Biochemist: A phenylalanine stands between aspartates in a loop of our target, the anti-sigma F factor antagonist from Bacillota. The binder is an antibody Fv, with heavy (HC) and light (LC) variable domains each numbered sequentially.

Target: MLLETEKVDNSLIVKIKGELDLLTAETFRNLVERAITAEKAQHLILDLEHVDFIDSSGLGVILGRYRRIREQGGNMAIVGVKPHVKRVLELAGILGIVKVYHQTEQALQEVN

Starting design: VH: QVQLQQSDAELVKPGASVKISCKASGYDFIYFFMHWVKQKPEQGLEWIGYILAYYDITKYNEKFKGKATLTADKSSSTAYMQLNSLTSEDSAVYFCKMELTEYWGQGTTLTVSS VL: DIVMTQSQKFMSTSLGNRVSVTCKASQNVDEELAWFQQKPGQSPKTLIYSADVRFSGVPDRFTGSGSGTDFTLTINNVQSEDLAEYFCQQHYGGQFTFGGGTKLEIK

Computed backbone of the complex, before any changes:
Amino acid sequence: MLLETEKVDNSLIVKIKGELDLLTAETFRNLVERAITAEKAQHLILDLEHVDFIDSSGLGVILGRYRRIREQGGNMAIVGVKPHVKRVLELAGILGIVKVYHQTEQALQEVN
Amino acid sequence: QVQLQQSDAELVKPGASVKISCKASGYDFIYFFMHWVKQKPEQGLEWIGYILAYYDITKYNEKFKGKATLTADKSSSTAYMQLNSLTSEDSAVYFCKMELTEYWGQGTTLTVSS
Amino acid sequence: DIVMTQSQKFMSTSLGNRVSVTCKASQNVDEELAWFQQKPGQSPKTLIYSADVRFSGVPDRFTGSGSGTDFTLTINNVQSEDLAEYFCQQHYGGQFTFGGGTKLEIK
């Protein structure tokens, strides 16, 4: 799993390459939390364009980041999900909690 | 609608093996982890392991390594659990469970009796 | 192994009351905790995952809270259909362990 981060205004964009699953969830949580704290980001955008697979551990850490962001008054969005990943999010009920957009630019507008 | 249909109850002798099936329908089987859980009367739940057909990945509770073998058939959307060298301690209800959802199979009762 | 402890094996309450079921992990599991409901003779049903996220179709009266090692399932306005056994489960360490369960009764 590779993680790339970029701060745009008050939003942290996190691009994930690989799987977000049992094997990677702890690493993802730690890296994202350090990036949010170091950049003093208010909002979080997860770019899942290069994510082929997500399991309940991956969902758990995504929702943990949503909870973390919400508690500080920020918003969270997801972008770039592949169709099968989107179906996983849909069946797990995530689409009613975290908004999903096609492109980062849309998400940046909506979280502010 | 999502359904997990498990095979019928089994009555087997000590030392034998049994293969329990869990047929999934209503979703894309290969993208969800399928877990197996053991429940003995009055003893709660034990996690056995999971399988992901997309990557052909398995993970086992250390207590069940050598006891349980998890497989899947992508074409029939069916997960299998084989239990080997059965003893009376293996008598239990076994559930399959679809990760990331509320769905559990109906359970398969295994009775190991001489 | 991460041991999950539900210290109350049995709890009694009355219809309409608020009840809290607790679960303690032997070490940090962050928010990676789920709650299950099992009615007599039935399969378990998932209520809550990621500590505080209600699964689709679960009534609002079920709420989860906690992180780290201490977790609570709260049932507000207890209904007759809430009579069941409740289990917690973690999957933080790559091994999925369950709590021993808490049976809820109405007096």

What kind of evidence do we have?

Structural biologist: Every structure and outcome here is computed, with binding predicted from a modelled interface rather than measured. The starting design has no reliable placement on the target.

Biochemist: What does LC V53F do in CDR-L2?

Structural biologist: It is predicted to bind better and becomes the running best. The Fv now adopts a defined pose, with the new ring against target Leu63, Gly93, Ile94 and Ile97. A larger hydrophobic side chain probably covers this nonpolar patch more fully than valine can.

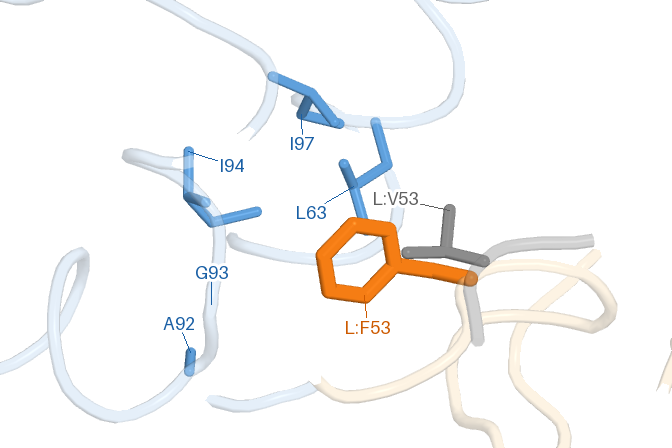
LC V53F near target Leu63, Gly93, Ile94 and Ile97, with the old side chain gray, the new one orange and target residues blue. Here and below, any dashes link polar atoms that lie close in one sampled model; some don't hold up in repeat predictions, and the text doesn't count them.

Biochemist: And HC Y31I in CDR-H1 with LC Y49F in the framework?

Structural biologist: This mutant ranks worse, so both tyrosines stay. HC Tyr31 lies against target Phe53 and His84, while LC Tyr49 touches target Leu59 and Leu63 and hydrogen-bonds to the backbone of Ala92. After the replacements, the pose is uncertain. Phenylalanine lacks the hydroxyl for that bond, but either change could be responsible.

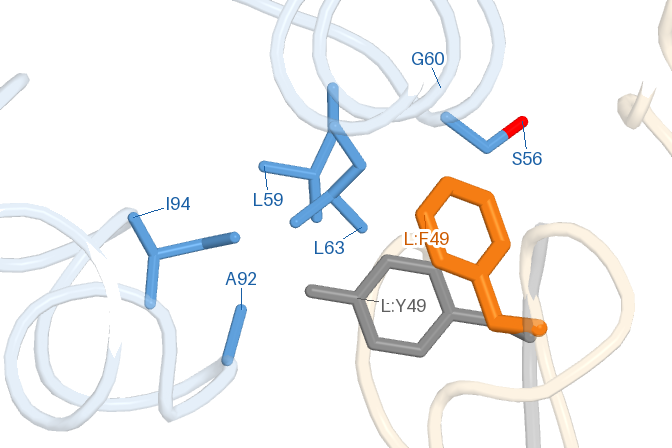
LC Y49F with target Leu59, Leu63 and Ala92.

Biochemist: What about HC L100E in CDR-H3?

Structural biologist: The predicted effect is strongly negative, and we keep leucine. It rests against target Asp55, Ser56 and Leu59, whereas glutamate yields no dependable pose. A carboxylate between an aspartate and a leucine would plausibly suffer both repulsion and poor solvation.

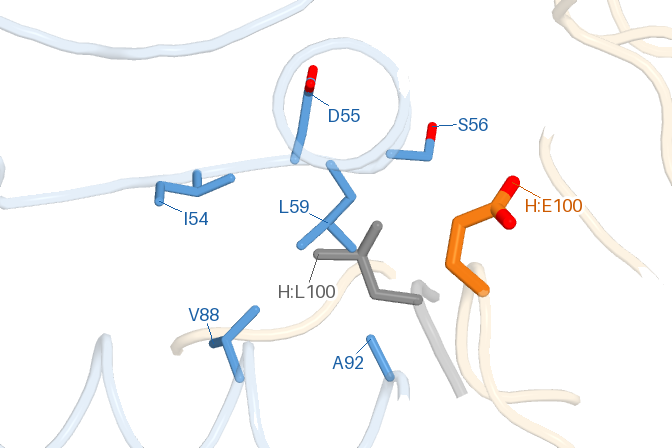
HC L100E with target Asp55, Ser56 and Leu59.

Biochemist: Suppose we take HC Y55R/L100S, in CDR-H2 and CDR-H3?

Structural biologist: The modelled interaction gets stronger, making this the running best. HC position 55 trades packing on target Phe53 for salt bridges to Glu19 and Asp21. HC Ser100 only grazes target Ser56, Leu59, Leu91 and Ala92. Some LC packing goes, but HC Tyr27 reaches target Leu91, and HC Glu99 no longer crowds the like-charged target Asp55. Better electrostatics may explain the gain, though neither replacement is isolated.

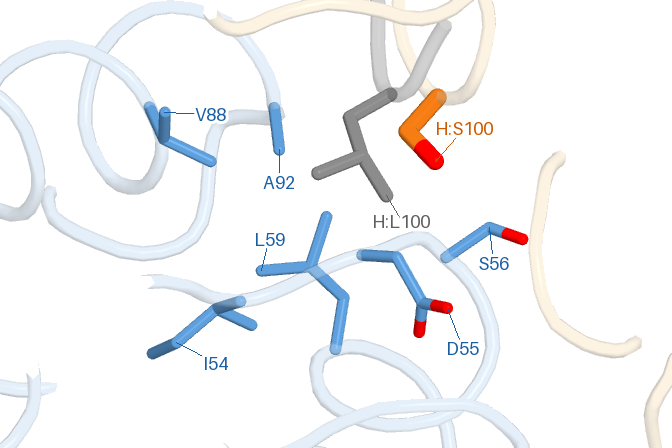
HC L100S with target Asp55, Ser56, Leu59 and Ala92.

Biochemist: How does HC S100G compare?

Structural biologist: It ranks far worse, so serine remains. Serine's contacts are faint, yet with glycine the model cannot settle on a pose. The contacts don't explain that, though glycine may make the loop too flexible.

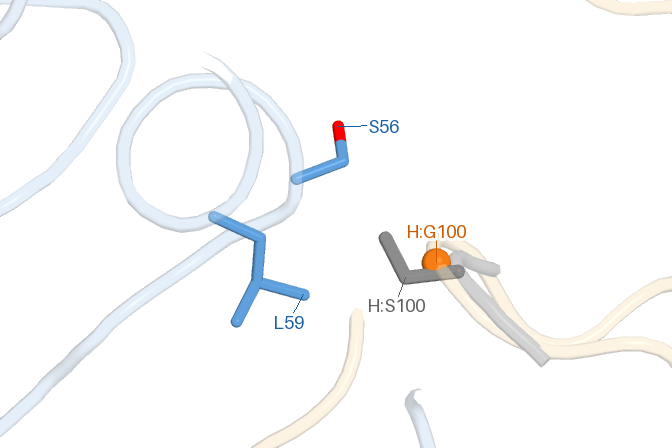
HC S100G with target Ser56 and Leu59.

Biochemist: What happens with LC F55Y in CDR-L2?

Structural biologist: The prediction is essentially unchanged, and phenylalanine is kept. Either ring sits on target Ala92, so the hydroxyl seems to add little. Elsewhere, HC Phe33 meets target Phe53 and LC Ser50 hydrogen-bonds to target Arg67, without evident benefit.

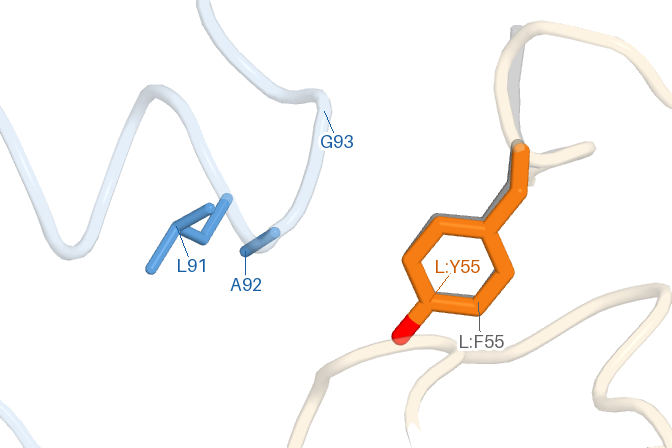
LC F55Y with target Leu91, Ala92 and Gly93.

Biochemist: And HC G26D/Y31R, both in CDR-H1?

Structural biologist: That pair is expected to hurt badly and is dropped. The backbone of HC Gly26 hydrogen-bonds to target Arg87, and HC Tyr31 contacts target His84, but the mutant has no convincing pose. Aspartate might distort the backbone, or arginine might substitute poorly for the ring.

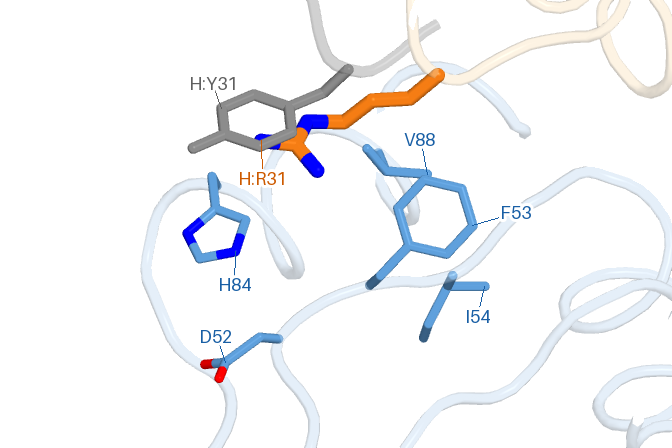
HC Y31R with target Asp52, Phe53 and His84.

Biochemist: What comes of LC V29I/E32F in CDR-L1?

Structural biologist: It ranks better, and both replacements join the running best. LC position 29 makes no lasting contact before or after. LC Glu32 makes none either, but phenylalanine settles over target Gly60, where the absence of a side chain leaves room for a ring. HC Ser100 also gains a hydrogen bond to the backbone of target Ser56, and HC Phe33 meets target Phe53, although HC Glu99 again approaches target Asp55. The ring is the likelier contributor, but that is an inference.

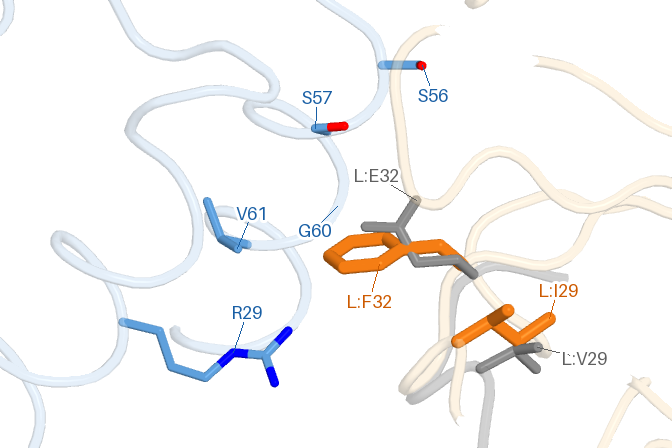
LC V29I/E32F with target Ser57, Gly60 and Val61.

Biochemist: How about LC H91F in CDR-L3?

Structural biologist: It is predicted to bind worse, so histidine stays. Histidine just brushes target Ser56 and Ser57, while phenylalanine presses on Ser56. HC Phe32 gains contact with target Arg87, but HC Ser100 loses its hydrogen bond, HC Tyr54 leaves target Phe53, and LC Tyr49 stops packing against target Ala92. Extra bulk at this polar spot may displace the surrounding contacts.

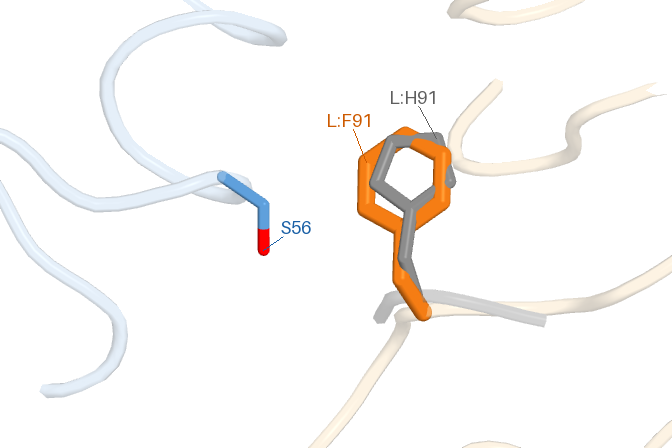
LC H91F with target Ser56.

Biochemist: And HC Y31F with LC G94T, in CDR-H1 and CDR-L3?

Structural biologist: The modelled interaction gets weaker, and neither is retained. The HC ring still meets target His84, LC Thr94 makes fuller contact with target Leu22 than glycine does, and HC Phe32 reaches target Arg87. Those contacts don't account for the decline. Losing the hydroxyl or glycine's backbone freedom could.

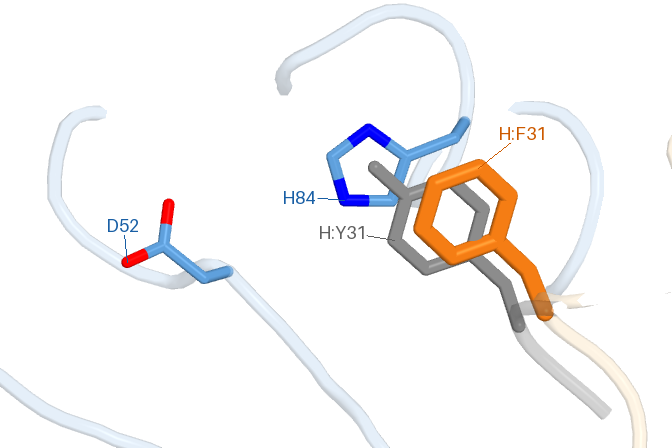
HC Y31F with target Asp52 and His84.

Biochemist: What about HC T101F in CDR-H3 with LC D30W in CDR-L1?

Structural biologist: This mutant is predicted to bind much worse, leaving the running best as it is. HC Thr101 nestles against target Leu91, and LC Asp30 forms a salt bridge with target Arg29. With both aromatics, no trustworthy pose emerges. Crowding, the lost charge pair or both may be to blame.

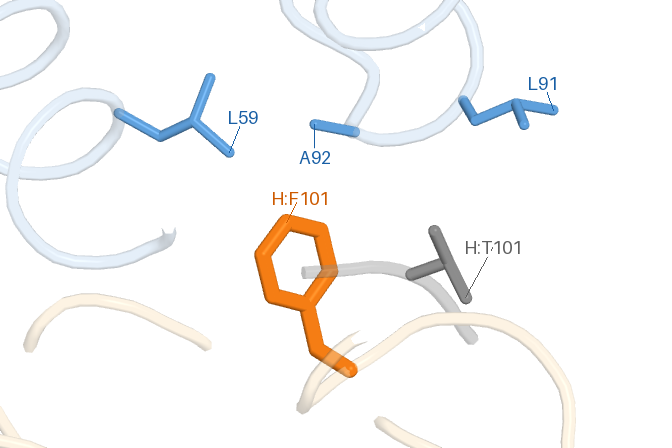
HC T101F, overlaid on the earlier design's pose, with target Leu59, Leu91 and Ala92.

Biochemist: Now HC F33P in CDR-H1, with LC F53V?

Structural biologist: The predicted effect is positive, and both are carried forward. Proline keeps the contact with target Phe53 but drops the one with Asp55. LC Val53 holds target Leu63 and Ile97 while losing Gly93. HC Phe32 gains target Arg87, and HC Ser100 packs less against target Ser56. Since valine undoes an earlier gain, proline may supply the benefit, perhaps by stiffening its loop.

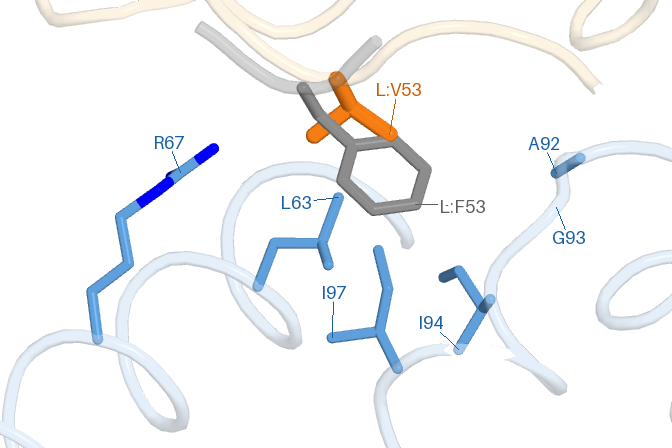
LC F53V with target Leu63, Gly93 and Ile97.

Biochemist: What does HC Y31H do alone?

Structural biologist: It ranks much worse, so tyrosine is retained. Tyrosine lies against target His84, and histidine leaves the pose unresolved. Isoleucine, arginine and phenylalanine here also appear in poorer mutants, though always with a second replacement. The large ring and its hydroxyl may both matter.

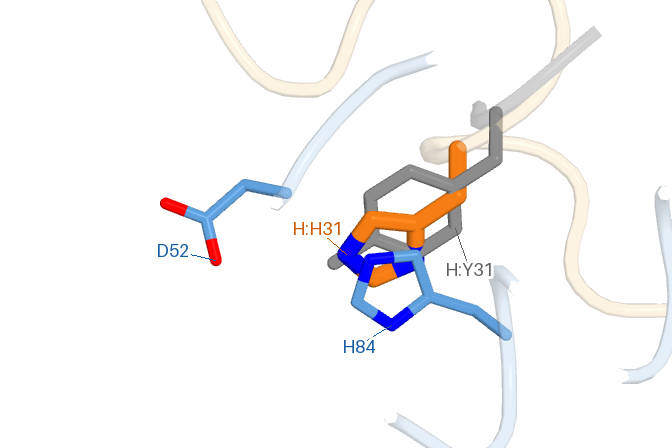
HC Y31H with target Asp52 and His84.

Biochemist: And LC V53F in this background?

Structural biologist: It is expected to help, and phenylalanine returns to the running best. The ring adds target Gly93 to valine's contacts with Leu63 and Ile97. HC Arg55 regains its salt bridge to target Asp21, and LC Asp52 meets target Arg67, though HC Ser100 loses its hydrogen bond. This supports both a preference for the ring and the inference that HC Pro33 drives the earlier gain.

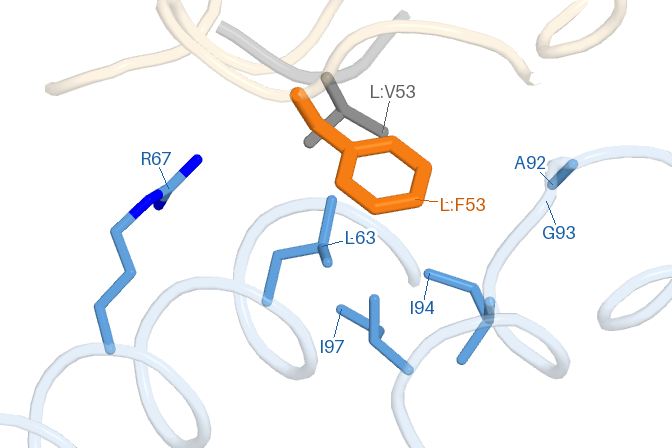
LC V53F with target Leu63, Arg67, Gly93 and Ile97.

Biochemist: What about HC I57E in CDR-H2 with LC G93N in CDR-L3?

Structural biologist: The mutant is predicted to bind better, and both replacements are kept. HC position 57 has no persistent contact either way, and LC position 93 still only skims target Leu22. Elsewhere, HC Tyr54 hydrogen-bonds to target Glu19, HC Arg55 leans on target Phe53, and LC Phe53 reaches target Ile94, while LC Asp52 loses its packing against target Arg67. The effect looks indirect and cannot be assigned to either replacement.

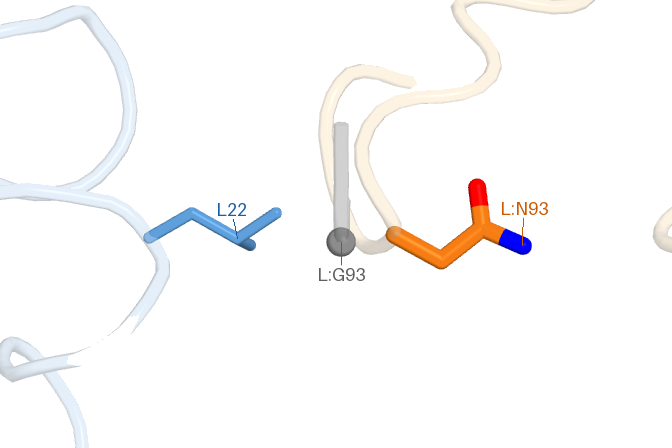
LC G93N with target Leu22.

Biochemist: Which design is best overall?

Structural biologist: That last mutant, which ranks far better than the start and has a confidently predicted interface. It carries HC F33P/Y55R/I57E/L100S and LC V29I/E32F/V53F/G93N.

Final design: VH: QVQLQQSDAELVKPGASVKISCKASGYDFIYFPMHWVKQKPEQGLEWIGYILAYRDETKYNEKFKGKATLTADKSSSTAYMQLNSLTSEDSAVYFCKMESTEYWGQGTTLTVSS VL: DIVMTQSQKFMSTSLGNRVSVTCKASQNIDEFLAWFQQKPGQSPKTLIYSADFRFSGVPDRFTGSGSGTDFTLTINNVQSEDLAEYFCQQHYNGQFTFGGGTKLEIK

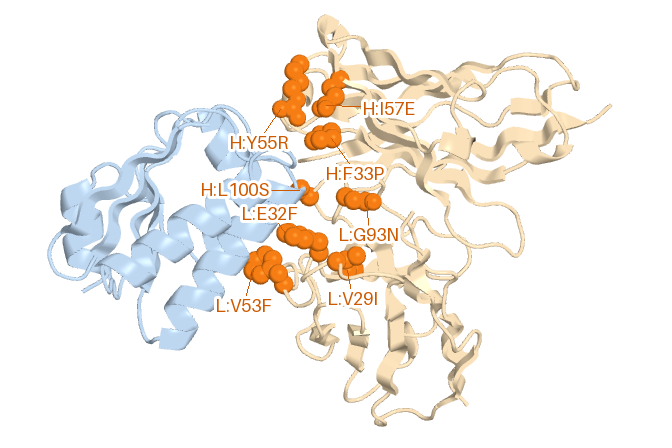
The final complex, with the target pale blue, the binder pale orange and side chains that differ from the start as orange spheres.

Biochemist: So what does this target want from a binder?

Structural biologist: The predictions favor aromatic rings on its nonpolar surfaces. The best-supported choices are LC Phe53 on target Leu63, Gly93, Ile94 and Ile97, and HC Tyr31 against target His84. LC Phe32 covers target Gly60, LC Tyr49 and Phe55 meet target Ala92, and HC Phe32 lies along target Arg87, Val88 and Leu91. Target Phe53 is surrounded by HC Pro33, Leu52, Tyr54 and Arg55.

They also favor complementary charges: HC Arg55 facing target Glu19 and Asp21, LC Asp30 and Glu31 facing target Arg29, and LC Asp52 facing target Arg67. Near target Ser56, the preferred design uses polar residues, with HC Glu99 and Ser100 making hydrogen bonds.

They argue against glutamate or glycine at HC 100, phenylalanine at LC 91 and replacing HC Tyr31. More tentatively, since the evidence comes from paired replacements, they favor keeping HC Gly26 and LC Tyr49 and avoiding large aromatics at HC 101 and LC 30.